The target was an HPr family phosphocarrier protein from Vibrio.

Target sequence: MMHEFQVTFLVNDVNARAHVAQPLSRVARKFKSTLHIINITRNRSAELTKSLAVLQVGLQEGDLCQITAIGIDAELACFVIKDMLSAHYTVVGSKINYEFSSLLAERL

Starting minibinder sequence: MSYIEFLRQLREQSEEELRAVLEREREVESGGGPESEEERRELEDDRFALESLLRILRRVLAAAQ

Here is the predicted structure of the unmutated complex.
Amino acid sequence: MMHEFQVTFLVNDVNARAHVAQPLSRVARKFKSTLHIINITRNRSAELTKSLAVLQVGLQEGDLCQITAIGIDAELACFVIKDMLSAHYTVVGSKINYEFSSLLAERL
Amino acid sequence: MSYIEFLRQLREQSEEELRAVLEREREVESGGGPESEEERRELEDDRFALESLLRILRRVLAAAQ
């Protein structure tokens, strides 16, 4: 069963765009999950592992964006990404599938 | 392989990578040319990503005990 997580954030500092896209892409390559960034405002999306494509999503001031993770390590991926985004942007919310959110699921 | 074992392996690998990045940053610290500036920026991006990953991994692994 695959886990699904989402992190929504507001682009409120366009000067940080270059400092966020490449590190996000590098960390995305470490996860087993499939990761995408969606610019909801502009209806564009990119695979998070492709840093140039991420920049072309159009991270403009005022844009509402979302990163999604689907996979066995989706919860870890979203926590790491939320931590990285919080250094530069306002994280508006995150959505966790409660049935799959426990990092201690093996105890059962 | 258990999920906890997967996380431990990722932490160990990431710690090794961070050590290598920090060592390389020290080696290029005195470089002044454009190529050195590009490498330093790439190393800074790597360090930021690894530090964020390890911060979360360590918290998750500590909570699993």

Every structure and every effect on binding described here was predicted by computer, not measured.

The first trial combined L50Q, R55L and I56W in the binder's second helix. L50 had grazed target K30, R55 had formed a salt bridge with target D83, and I56 had rested against target F79, V80 and D83. Predicted binding worsened sharply, and the variant could not be placed reliably. A crowded tryptophan or the missing positive charge might have contributed, but the mutations were not tested separately.

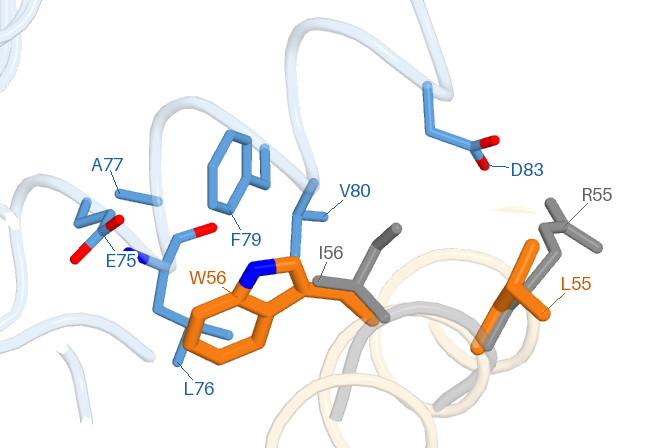
I56W and R55L are overlaid on the starting pose near target F79, V80 and D83, with old side chains gray, new ones orange and target residues blue. Each close-up shows one of several predicted models, with close polar atoms joined by dashes; some don't hold up in repeat predictions, and the text doesn't count them.

The second trial made F6Y in the first helix, where the phenylalanine had lain against target K32 and D73. Against the starting design, F6Y won by a wide margin in predicted binding and became the working design. Tyrosine preserved the packing and added a hydrogen bond to target D73. The ring already sat beside a carboxylate, so the added hydroxyl probably supplied a well-placed donor.

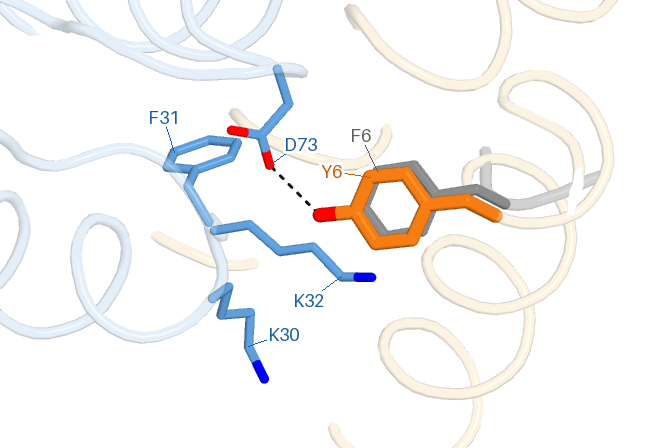
F6Y is shown with target K30, F31, K32 and D73.

Next came E42S, L50I and L53F in the second helix. E42 had brushed target R26, L50 had leaned on target K30, and L53 had nestled among target V27, K30, F31 and V80. Following these mutations, predicted binding was greatly reduced, and they were dropped. S42 made no lasting contact, I50 met target R26, and F53 lost target V27. The ring may have fitted the leucine's site poorly, although contacts also shifted elsewhere, including new polar ones that evidently did not compensate.

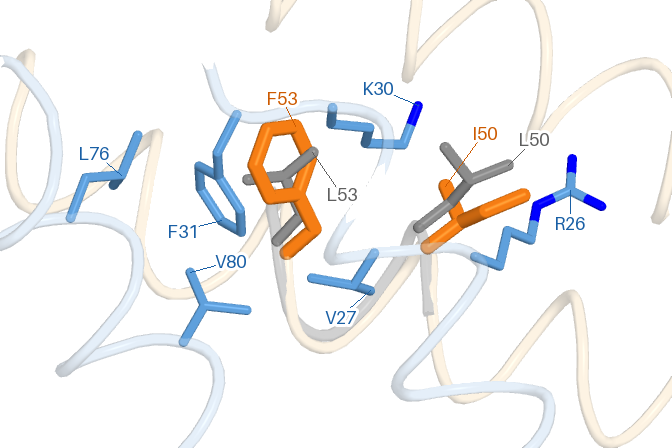
L53F and L50I are shown with target R26, V27, K30, F31 and V80.

The fourth trial, E42D, shortened the acidic binder side chain that had just reached target R26. Predicted binding held about level, so E42 stayed. The aspartate formed a salt bridge with R26. Such pairs often add little at a protein surface, where water competes for both charges, and that may have applied here.

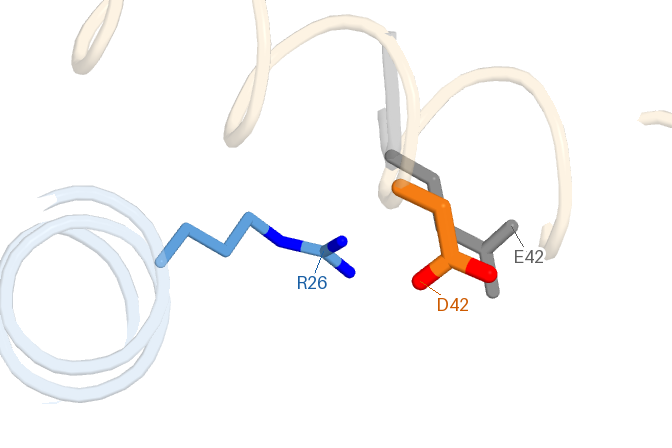
E42D is shown beside target R26.

The fifth trial brought A49V, R55N and I56V to the second helix. A49 had touched target P23, R55 had paired with target D83, and I56 had contacted target F79, V80 and D83. The trio beat the working design in predicted binding and was carried forward. V49 now reached target V27 as well as P23, and V56 sat against target L76, F79 and V80. N55 only skimmed D83, but binder R59 took over the salt bridge. A better fit to the nonpolar surface was a plausible reason, though no single mutation could be credited.

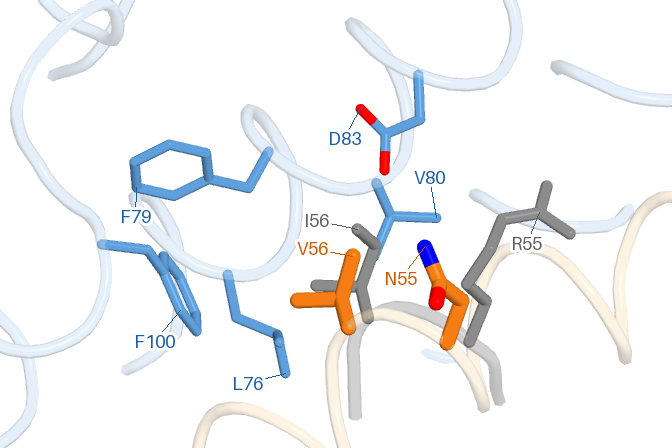
I56V and R55N are shown with target L76, F79, V80 and D83.

The sixth trial joined Y3M and L7M in the first helix with E42D. Y3 had lain against target I72, D73, L104 and R107, while L7 and E42 had lightly touched target L76 and R26, respectively. Afterward, computed binding was essentially unaltered, and the working design stood. M3 kept only faint contact with I72 and D73, M7 settled on L76, and both D42 and binder D45 formed salt bridges with R26. Gains and losses may have cancelled.

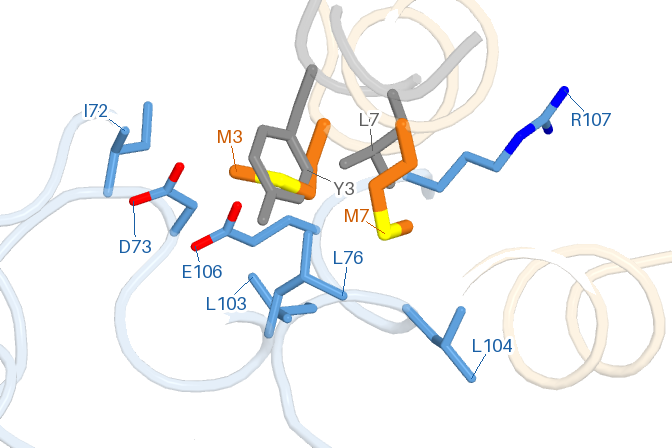
Y3M and L7M are shown with target I72, D73, L76, L104 and R107.

E44A, N55R and V60L followed, all in the second helix. E44 had made no regular contact, N55 had skimmed target D83, and V60 had rested on target F100. Modelled binding remained much the same, and none was kept. A44 stayed out of the interface, R55 regained its salt bridge with D83, and L60 met target L76 and F79 instead of F100. Binder L53 meanwhile lost target K30 and V80, suggesting that packing had merely been redistributed.

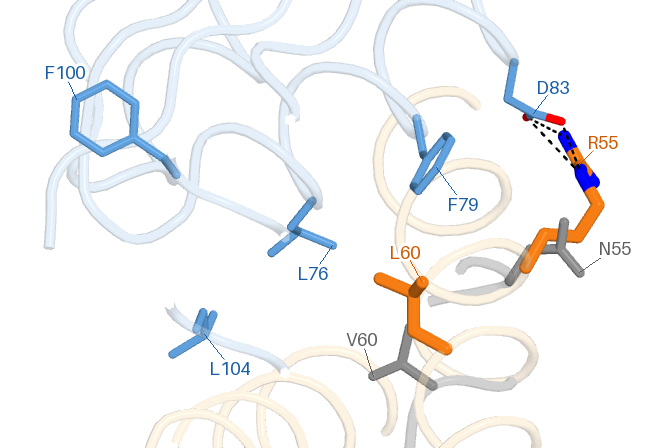
V60L and N55R are shown with target L76, F79, D83 and F100.

The eighth trial made F48Y, at a second-helix ring that had covered target P23 and M84. It roughly tied with the working design in predicted binding, so F48 remained. Tyrosine touched the same residues. Unlike the hydroxyl at binder position 6, this one gained no hydrogen bond to the target, which probably explained the difference.

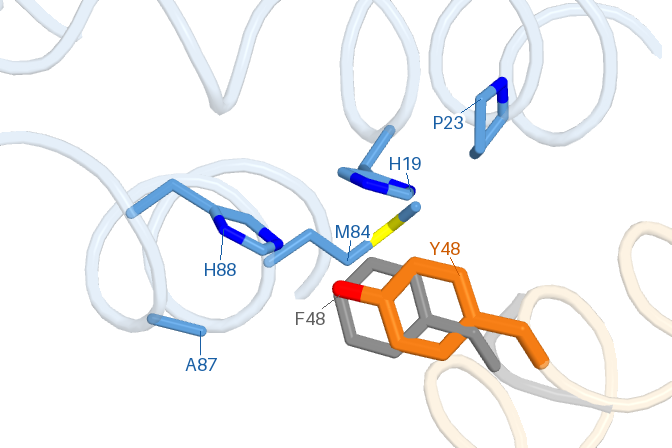
F48Y is shown with target P23, M84 and A87.

The ninth trial, L54I, altered a second-helix residue that had no consistent contact with the target. Following the mutation, predicted binding was practically unchanged, and leucine was retained. Isoleucine did not engage the target either, so this conservative exchange presumably had little to act on.

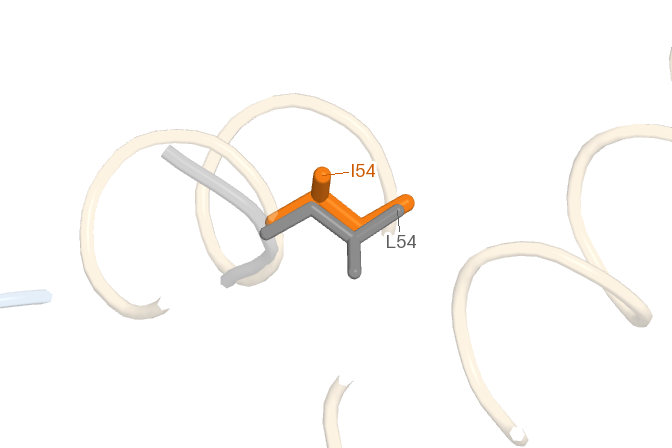
L54I is shown with no target residue close enough to draw.

The tenth trial made L53D, where the leucine had pressed against target K30, F31 and V80. The predicted consequence was far weaker binding, and the mutation was discarded. No dependable pose emerged. Despite the nearby lysine, the site was largely nonpolar, and aspartate probably sacrificed hydrophobic packing while bringing a charge that was costly to remove from water.

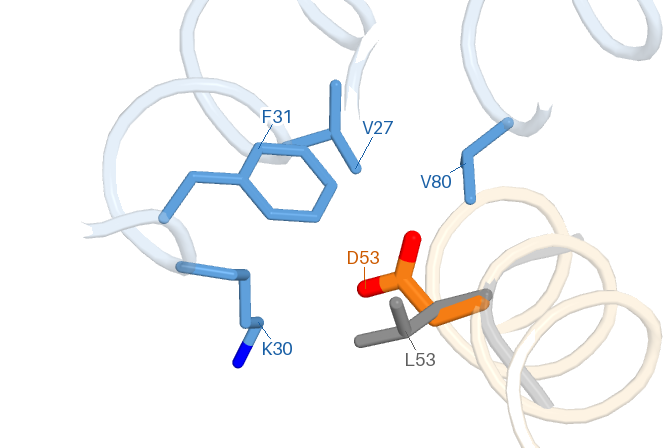
L53D is overlaid on the working design's pose near target V27, K30, F31 and V80.

The eleventh trial returned to E42D alone, now in the design carrying V49, N55 and V56, where E42 still only brushed target R26. Against the working design it came out about even in predicted binding and was not adopted. The salt bridge to R26 reappeared. Binder D46 already paired with that arginine, so another acidic partner may have been redundant.

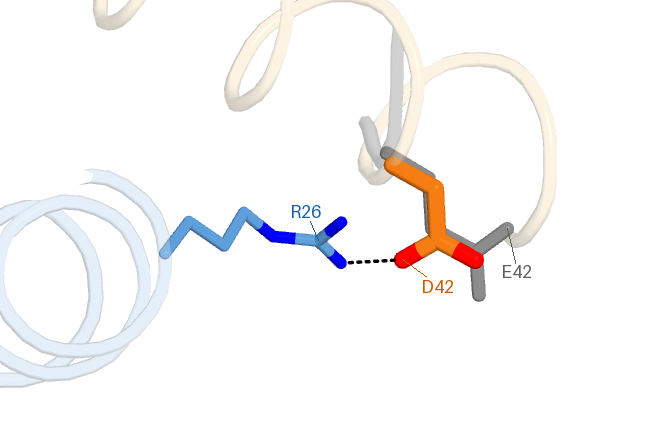
E42D is shown with target R26.

The twelfth trial made Y6R, replacing the ring that had lain on target K32 and D73 and hydrogen-bonded to the latter. With this mutation, predicted binding fell steeply, so Y6 stayed. Arginine found no stable contact, and binder Y3 also lost its packing on D73. An opposite charge on a flexible chain apparently could not replace a ring that both packed and held a donor in position.

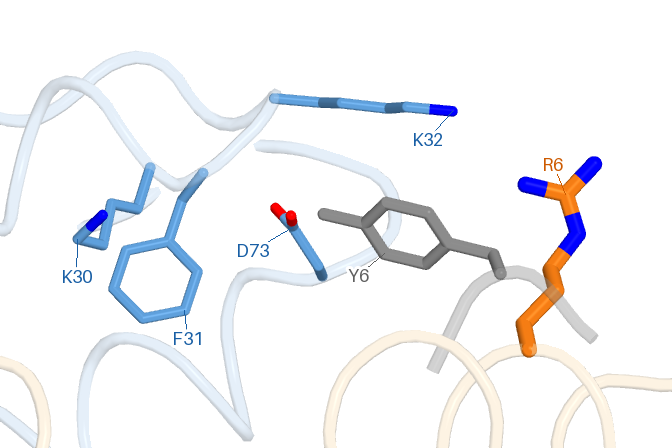
Y6R is shown with target K30, F31, K32 and D73.

The thirteenth trial combined Y3E, V49E and A64L. Y3 had contacted target I72, D73, L104 and R107, V49 had sat on target P23 and V27, and A64, near the binder's end, had grazed target L108. Computed binding deteriorated greatly, and the set was rejected. Without a trustworthy pose, new contacts could not be read. Glutamate facing nonpolar P23 and V27 was one plausible cause, and removal of the Y3 ring another.

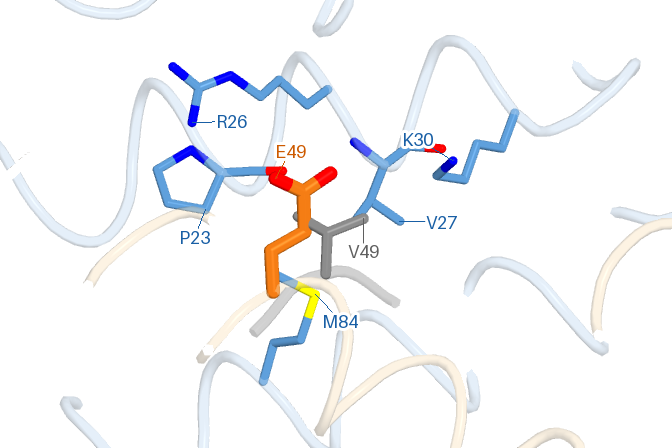
V49E is shown with target P23, R26, V27, K30 and M84.

The fourteenth trial, L10F, enlarged a first-helix residue that had only just touched target K30 and L76. It approximately matched the working design in predicted binding and was left out. The ring settled against target K30, F31 and L76, but binder L53 lost target K30 and V80. The two side chains may have competed for the same surface.

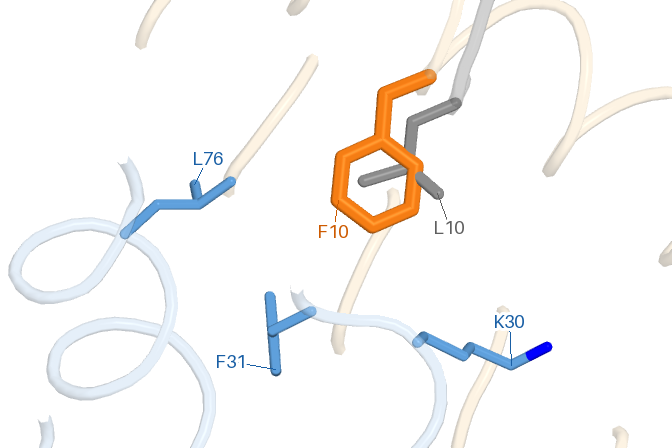
L10F is shown with target K30, F31 and L76.

The fifteenth trial made D46L, F48M and R59M along the second helix. D46 and R59 had formed salt bridges with target R26 and D83, respectively, and F48 had covered target P23 and M84. Following these mutations, predicted binding was reduced, and the working design was kept. L46 merely brushed R26, M48 had no persistent contact, and M59 grazed target F79. Losing the charge pairs and ring packing together probably outweighed a new hydrogen bond from binder S52 to target D83.

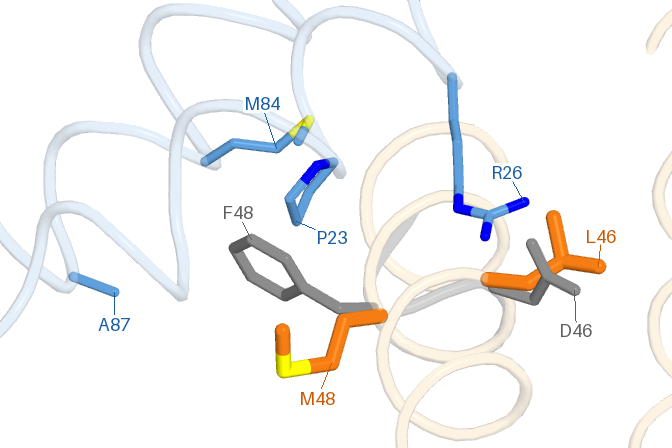
F48M and D46L are shown with target P23, R26, M84 and A87.

The sixteenth trial combined Y6F, L10E and L53M. Y6 had lain on target K32 and hydrogen-bonded to target D73, L10 had skimmed target K30 and L76, and L53 had contacted target K30, F31 and V80. Predicted binding worsened greatly, and the mutations were set aside. F6 kept only its packing on D73, E10 lightly touched K32 and L76, and M53 retained the leucine's partners. The lost hydrogen bond was a likely contributor, given the second trial, but the other mutations could also have mattered.

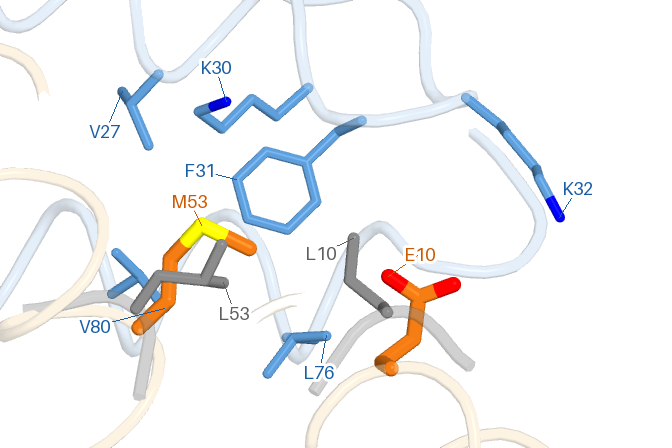
L53M and L10E are shown with target K30, F31, K32, L76 and V80.

The best design overall carried F6Y, A49V, R55N and I56V. Its interface was modelled with confidence, and its predicted binding was far better than that of the start.

Final sequence: MSYIEYLRQLREQSEEELRAVLEREREVESGGGPESEEERRELEDDRFVLESLLNVLRRVLAAAQ

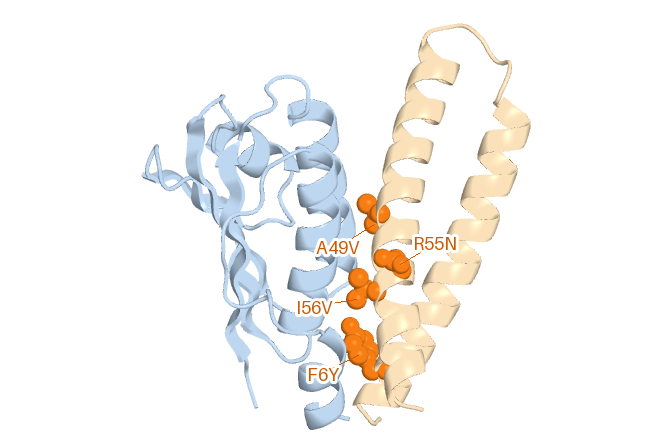
The final complex is shown with the target pale blue, the binder pale orange and the side chains changed by F6Y, A49V, R55N and I56V as orange spheres.

For this target, the predictions most clearly favored tyrosine at binder position 6, packing against target K32 and D73 and hydrogen-bonding to D73, and a nonpolar residue at position 53, where leucine met target K30, F31 and V80. Nearby they favored compact hydrophobic side chains, with V49 on target P23 and V27 and V56 on target L76, F79 and V80, although these were only tested together with R55N. Binder Y3, F48, L57 and V60 extended the packing. Complementary charges bordered it, with binder E17, D46 and R59 paired to target K30, R26 and D83, respectively.

The predictions strongly disfavored arginine at binder position 6 and aspartate at 53. Combined mutations gave less certain warnings against bulky rings at 53 or 56, glutamate at 3, 10 or 49, and removing the salt bridges at 46 and 59 along with the ring at 48. An extra salt bridge at 42, a hydroxyl at 48 and a larger side chain at 10 brought no clear predicted benefit.